# Shaping a nanobody against 4a-hydroxytetrahydrobiopterin dehydratase

A phenylalanine on a strand, next to a helix bearing both hydrophobic and charged side chains, marks this site on 4a-hydroxytetrahydrobiopterin dehydratase from Pseudomonadota.

Target sequence: MNVAKLPDGWESRGKPPTLFRRFVFGRYNETRDFLDALAALTDEAGLHPQNINFASTYVNITLDANDSGELGEAELSLATRINQLYLKKSD

Starting nanobody: EVQLVESGGGLVQPGRSLTLSCAASGFTVSTFIVGWYRQAPGKQRELVAAIYDKFGQYADSVKGRFTISRDNAKNSIYLQMNSLRPEDTALYYCAATDFGSPKIYWGQGTQVTVSS

Predicted structure:
Amino acid sequence: MNVAKLPDGWESRGKPPTLFRRFVFGRYNETRDFLDALAALTDEAGLHPQNINFASTYVNITLDANDSGELGEAELSLATRINQLYLKKSD
Amino acid sequence: EVQLVESGGGLVQPGRSLTLSCAASGFTVSTFIVGWYRQAPGKQRELVAAIYDKFGQYADSVKGRFTISRDNAKNSIYLQMNSLRPEDTALYYCAATDFGSPKIYWGQGTQVTVSS
């Protein structure tokens, strides 16, 4: 049985636990596209990150533990889906 | 041409509230990162709050007391400042940046003075 594995690039700290990841962008429009997609994703998921810190070339995202004080499937799934917004492939 | 015009500053007593407004022209506020900076005498200009879409960010010193918002129909940005303290005394600047440019556009500032 797998102990819950954090999605790639995310860190967990604290009690109750949180997930944190910093996303960096080489082009300014990539950051805008990411933020626009993130807004749609969090609306659809019904989960709203407690802290989003952003500028023209980066977005830092913190996801809190659920009401039970745990990083549940919803939080881990959201983190994975956020990763997919960042890891784009054209081939 | 991008222009930002702040209003709503003034002299207020500690513990009171004040709302700053910023009228924007030459761009659509929903397509920029927009926000507020402040500069106290003898200090560096610091970010107070910024907003893009539904995402807001705040300096630690103002979290829970200040709220940034925008009204896309009026092309305006607001800063609601509650529980004001003397250390909030500063010249407050409306600011905007386009995602395609490193340039930050600044208003001329509106003075907020918190003093008994």
């Amino acid at each position: 049985m797998n102990v819950a594995k954090l999605p790639d690039g995310w860190e967990s700290r604290g009690k109750p636990p949180t997930l944190f990841r910093r996303f960096v962008f080489g082009r300014y429009n990539e950051t805008r596209d990411f933020l626009d997609a993130l807004a749609a994703l969090t609306d659809e998921a019904g989960l709203h990150p407690q802290n989003i810190n952003f500028a023209s070339t980066y977005v830092n995202i913190t996801l809190d533990a659920n009401d039970s004080g745990e990083l549940g499937e919803a939080e881990l799934s959201l983190a994975t889906r956020i990763n997919q917004l960042y890891l784009k492939k054209s081939d | 041409e991008v222009q930002l015009v702040e209003s709503g500053g003034g002299l207020v007593q500690p513990g009171r509230s004040l709302t700053l407004s910023c009228a924007a022209s030459g761009f659509t506020v929903s397509t920029f990162i927009v926000g507020w900076y402040r500069q106290a005498p003898g200090k560096q200009r610091e970010l107070v709050a910024a907003i893009y879409d539904k995402f807001g960010q705040y300096a630690d010193s103002v979290k829970g007391r200040f709220t940034i918002s925008r009204d896309n129909a009026k092309n305006s940005i607001y800063l609601q400042m509650n529980s004001l303290r003397p250390e909030d005394t500063a010249l407050y600047y409306c600011a905007a940046t386009d995602f395609g440019s490193p340039k930050i556009y600044w208003g001329q500032g509106t003075q907020v003075t918190v003093s008994s």

All structures and binding outcomes here are computed, not measured. Residues are numbered sequentially along each chain, not by an antibody scheme. Each trial modifies the baseline, the best design so far, and its changes carry forward only if it ranks better.

## CDR2 and CDR3 along the helix

Trial 1 pairs Y52W with G56V in CDR2 and ranks far worse. The binder's Tyr52 lies against target Leu35, Asp36 and Phe54 and hydrogen-bonds to Asp36, while Gly56 grazes the strand. Tryptophan is bulkier and lacks the hydroxyl, but the variant cannot be placed reliably, and neither change can be singled out.

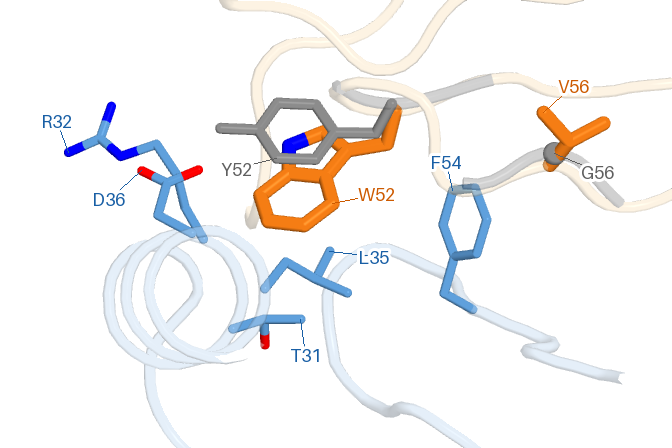
Y52W and G56V laid onto the baseline pose near target Leu35, Asp36 and Phe54, with old side chains gray, new ones orange and target residues blue. Throughout, dashed lines are the polar contacts of just the one model drawn; some don't hold up in repeat predictions, and the text doesn't count them.

Trial 2, D98L with F99I in CDR3, is predicted to weaken binding. The binder's Asp98 has no lasting contact, whereas Phe99 rests on target Tyr28, Thr31, Arg32 and Leu35. Losing that broad ring is a plausible cause, though the new pose is uncertain.

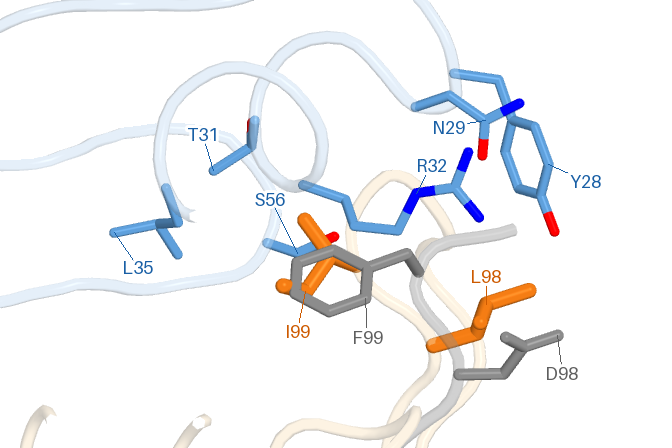
D98L and F99I near target Tyr28, Arg32 and Leu35.

With A50L and F99R, trial 3 ranks far worse. The binder's Ala50 only brushes target Phe54, so leucine might crowd it, while arginine would replace the ring beside target Arg32 with a like charge. No dependable pose emerges to test either idea.

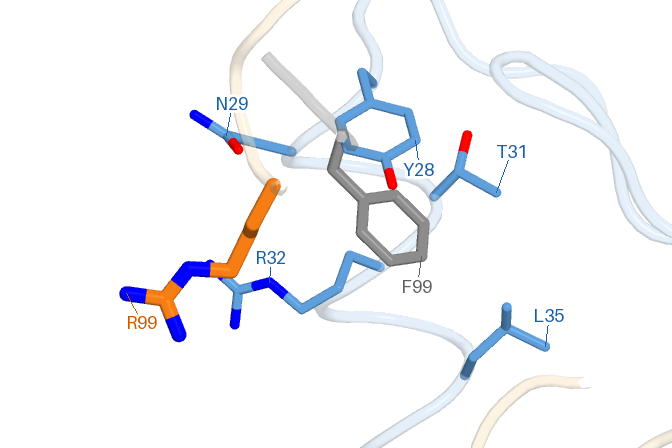
F99R near target Tyr28, Arg32 and Leu35.

Trial 4 makes F99Y alone, and predicted binding weakens sharply. One added hydroxyl leaves the model without a settled pose, suggesting that the ring's seat on the helix accommodates a polar tip poorly.

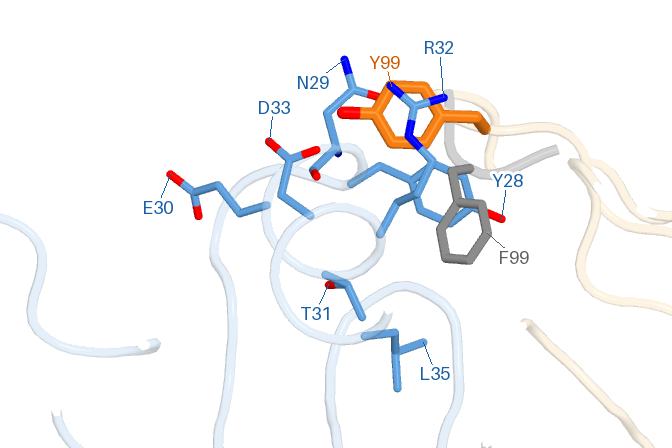
F99Y laid onto the baseline pose near target Tyr28, Thr31, Arg32 and Leu35.

## CDR3 and the target's arginines

Trial 5 combines V34M in CDR1 with P102E in CDR3 and ranks far better, becoming the baseline. Binder position 34 makes no steady contact before or after. Pro102 has none either, but Glu102 forms a salt bridge with target Arg27, lies against Tyr28 and hydrogen-bonds to its backbone. Binder Ala50 and Thr97 settle onto target Phe54 and Tyr28 respectively, while Phe99 leaves target Thr31 and Leu35.

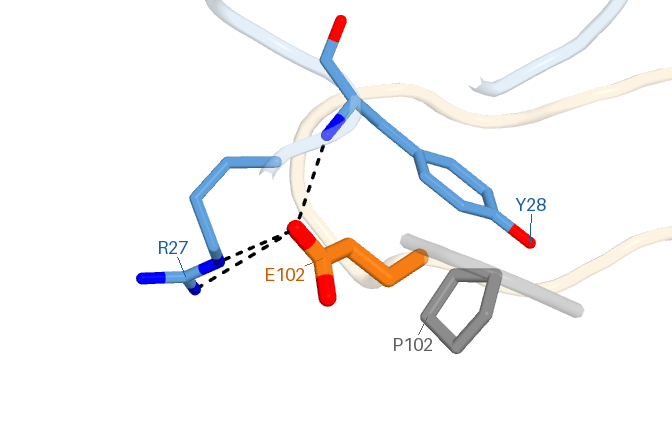
P102E beside target Arg27 and Tyr28, with the old binder laid onto the new pose.

In trial 6, E102A is predicted to weaken binding greatly. Alanine loses the links to target Arg27 and Tyr28, and binder Thr97 and Phe99 also slip off Tyr28. Since Met34 is still present, the glutamate probably explains much of the preceding gain.

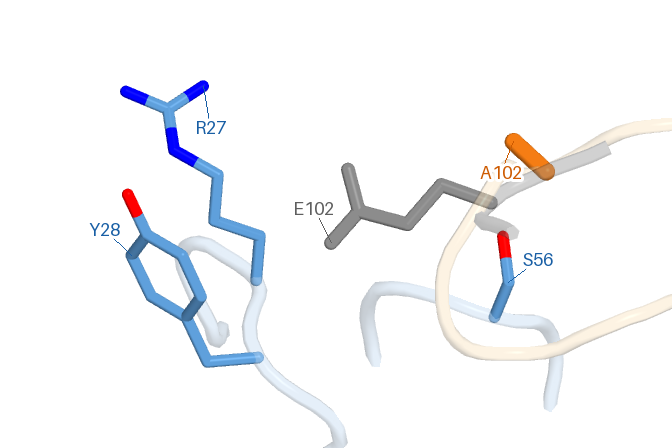
E102A with target Arg27, Tyr28 and Ser56.

G100D, in trial 7, is predicted to strengthen binding and joins the baseline. Where glycine merely skims target Asn29, aspartate forms a salt bridge with Arg32. CDR3 now offers a negative charge to each of the site's arginines.

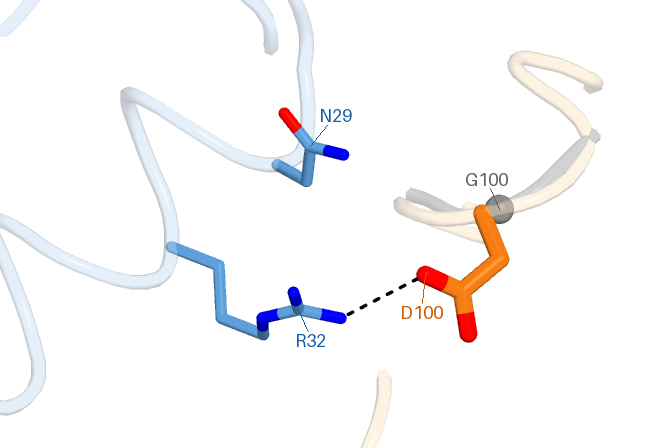
G100D beside target Asn29 and Arg32.

## The strand, the hydrophobic patch and the margins

Trial 8 introduces I33V and Q57Y and ranks far worse. In the baseline, CDR1's Ile33 covers target Phe54 and Ala55, and CDR2's Gln57 lies along Asn53 and Phe54, hydrogen-bonding to the latter's backbone. Both changes could loosen the hold on this strand, but the variant's placement is unreliable.

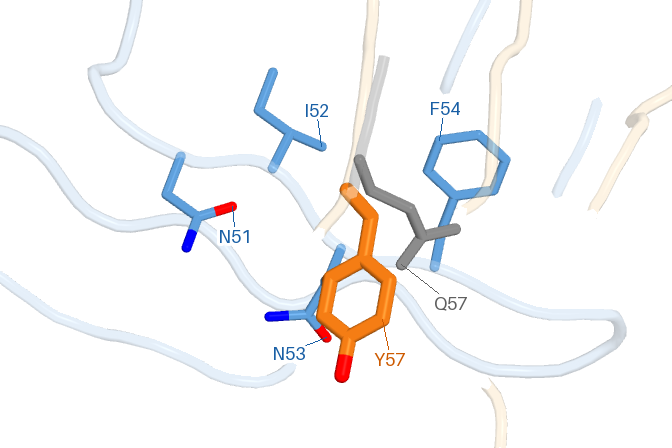
Q57Y by the target stretch from Asn51 to Phe54.

Predicted binding also weakens greatly in trial 9, with D53S and F55G. The binder's Asp53 hardly reaches target Ala39, but Phe55 spans a hydrophobic patch: Leu35, Leu38 and Ala39 on the helix, Ile52 and Phe54 on the strand. Removing the ring probably leaves this patch bare, although no trustworthy pose confirms it.

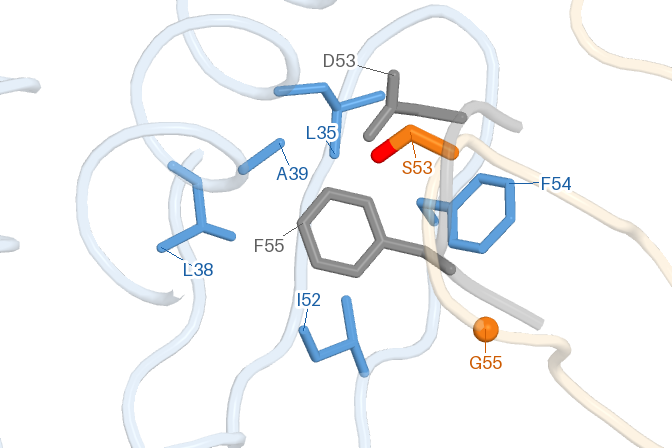
D53S and F55G laid onto the baseline pose near target Leu35, Leu38, Ala39, Ile52 and Phe54.

Trial 10, S101R, ranks about level with the baseline and is not kept. Neither side chain engages the target steadily, which may be why this CDR3 position tolerates a positive charge.

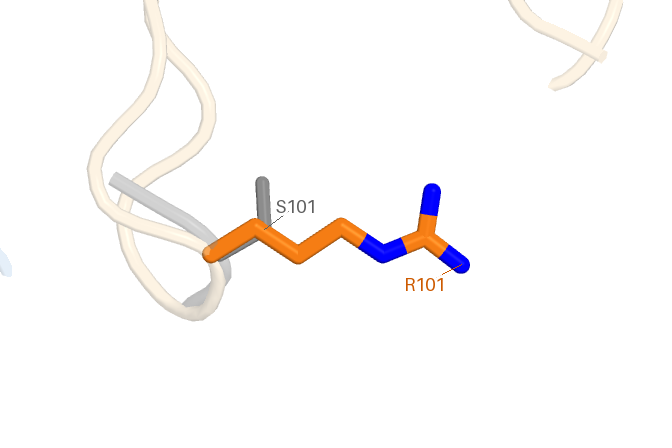
S101R, with no target residue near enough to draw.

Trial 11 brings D53I and G56I to CDR2 and ranks better, so both enter the baseline. Binder Ile53 lightly touches target Leu35, Asp36 and Ala39, and Ile56, like the glycine, only grazes the strand. Removing a negative charge near Asp36 may help, but these faint contacts do not explain the gain or assign it to either change.

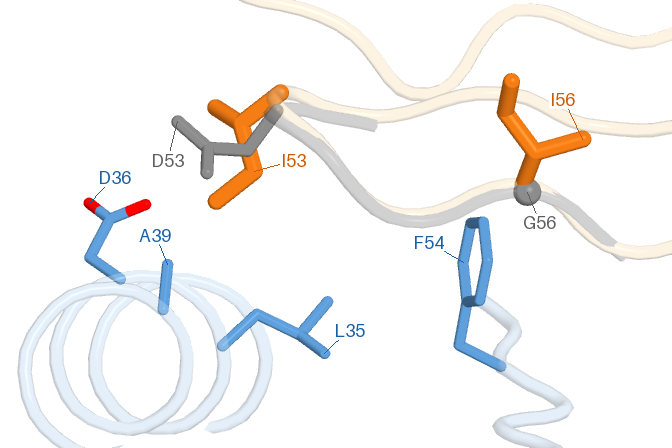
D53I and G56I near target Leu35, Asp36, Ala39 and Phe54.

## Aromatic rings against helix and strand

Trial 12 applies F99Y to this baseline, where it is predicted to weaken binding greatly. The ring shifts from target Tyr28 to Asn29 while staying on Arg32. Binder Asp100 loses its salt bridge and Glu102 its backbone hydrogen bond. The hydroxyl appears to displace CDR3, and new CDR1 contacts do not compensate.

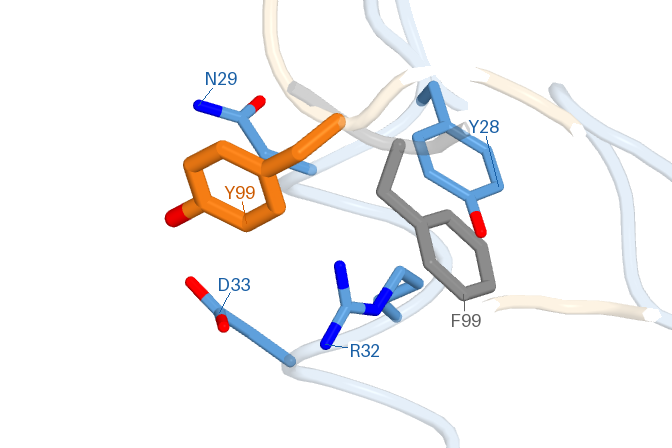
F99Y among target Tyr28, Asn29 and Arg32.

I53V with Q57Y ranks far worse in trial 13. Valine remains marginal to the interface. Tyrosine still lies on target Asn53 and Phe54 but lacks glutamine's hydrogen bond to the backbone. Both variants carrying Q57Y fare badly, which points to that bond, though neither isolates it.

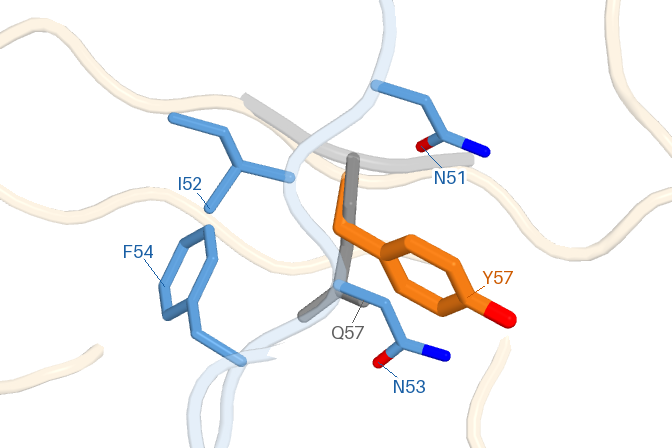
Q57Y against target Asn53 and Phe54.

Trial 14, F55V with I104T, is predicted to weaken binding substantially. Valine keeps target Ile52 and Phe54 but loses Leu35, Leu38 and Ala39, apparently too short to bridge strand and helix. Binder Lys54 also loses a hydrogen bond to target His48, while the CDR3 change removes only a glancing contact with Tyr28.

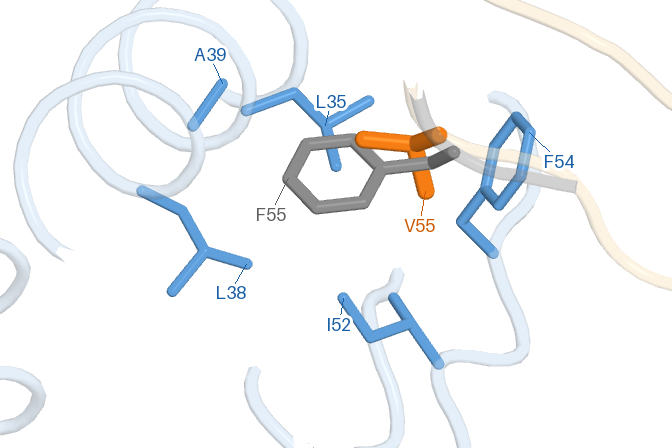
F55V with target Leu35, Leu38, Ala39, Ile52 and Phe54.

In trial 15, F55L and D100S rank worse. Leucine retains only target Leu35 and Phe54, and serine gives up the salt bridge to Arg32. Either the reduced coverage or the lost charge could be responsible.

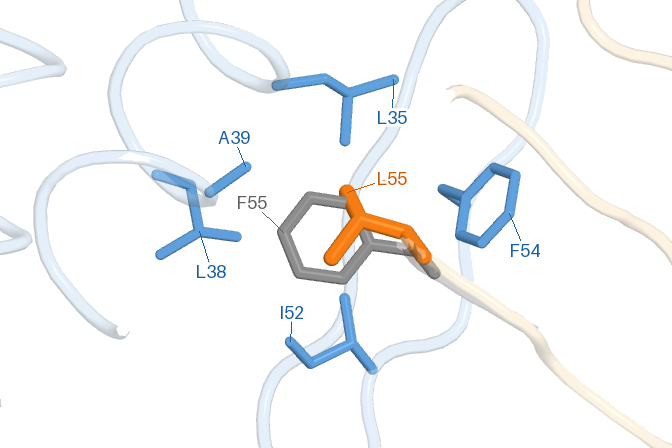
F55L near target Leu35, Leu38 and Phe54.

## Polar contacts along the helix

K54Y and E102M make up trial 16, which ranks far worse. The binder's Lys54 rests on target Ala39, hydrogen-bonds to Thr42 and His48, and pairs with Asp43. Tyrosine keeps the Thr42 bond but cannot form the salt bridge. In CDR3, methionine still touches target Tyr28 but loses its backbone and Arg27. Packing seems a poor substitute for these charge pairs.

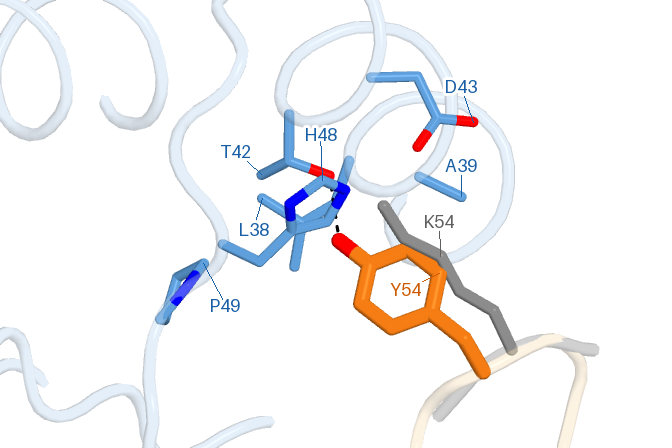
K54Y near target Ala39, Thr42, Asp43 and His48.

Trial 17, D100E, leaves predicted binding essentially unchanged, so aspartate stays. Glutamate makes the same salt bridge with target Arg32, suggesting that charge matters more than length here.

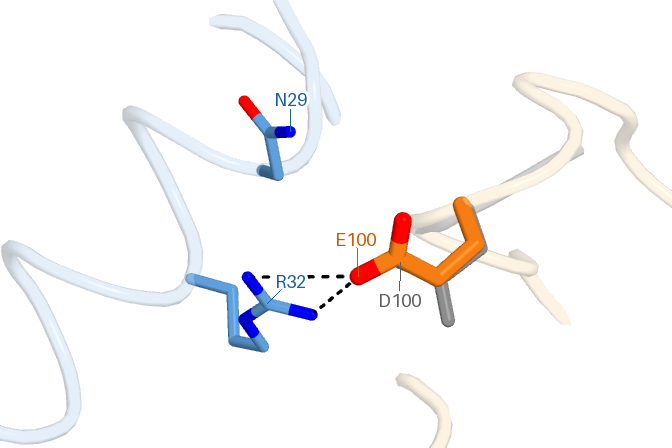
D100E beside target Asn29 and Arg32.

Trial 18 joins K54L to F55L, and predicted binding weakens sharply. Binder Leu54 keeps target Ala39 but none of lysine's polar partners, and Leu55 misses target Leu38 and Ile52. The drop exceeds that of trial 15, which shares F55L, hinting that the lysine's loss is costly.

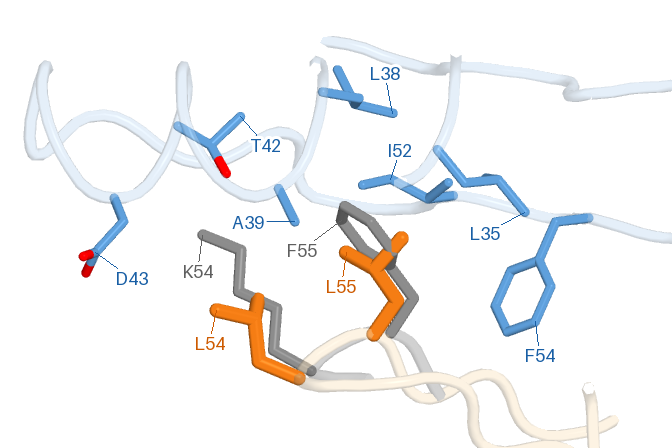
K54L and F55L near target Leu35, Ala39, Thr42, Asp43 and Phe54.

With Y52I and T97R, trial 19 ranks far worse. The isoleucine retains target Phe54 but loses Leu35 and the hydrogen bond to Asp36. The arginine bonds to target Ser56 but leaves Tyr28, and binder Glu102 loses its salt bridge and backbone bond. Both loops are disturbed, so either change may contribute.

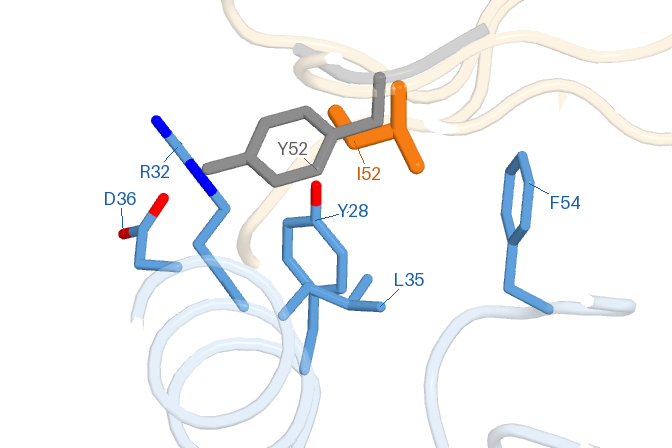
Y52I near target Leu35, Asp36 and Phe54.

## The whole interface

The best design is that of trial 11. It carries V34M, D53I, G56I, G100D and P102E, ranks far better than the start, and has a confidently predicted interface.

Its sequence: EVQLVESGGGLVQPGRSLTLSCAASGFTVSTFIMGWYRQAPGKQRELVAAIYIKFIQYADSVKGRFTISRDNAKNSIYLQMNSLRPEDTALYYCAATDFDSEKIYWGQGTQVTVSS

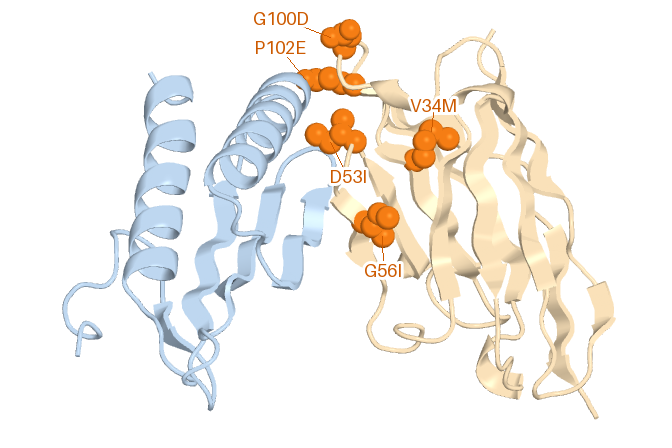
The final complex, with the target pale blue, the binder pale orange and side chains that differ from the start as orange spheres.

The predictions favor a binder that covers the hydrophobic patch and matches the charges around it. In CDR2, that means Phe55 spanning helix and strand, Tyr52 bonding to target Asp36, Gln57 bonding to the strand's backbone, and Lys54 pairing with target Asp43. CDR1's Ile33 adds packing on the strand, and isoleucines at binder positions 53 and 56 are favored as a pair.

In CDR3, the predictions favor Phe99 against target Tyr28 and Arg32, either acidic residue at position 100 for Arg32, and Glu102 for target Arg27 and the Tyr28 backbone. They disfavor tyrosine at binder position 99 and losing the acid at 102. On the less direct evidence of paired changes, they also disfavor shrinking Phe55 or trading away the polar contacts of Tyr52, Lys54 and Gln57.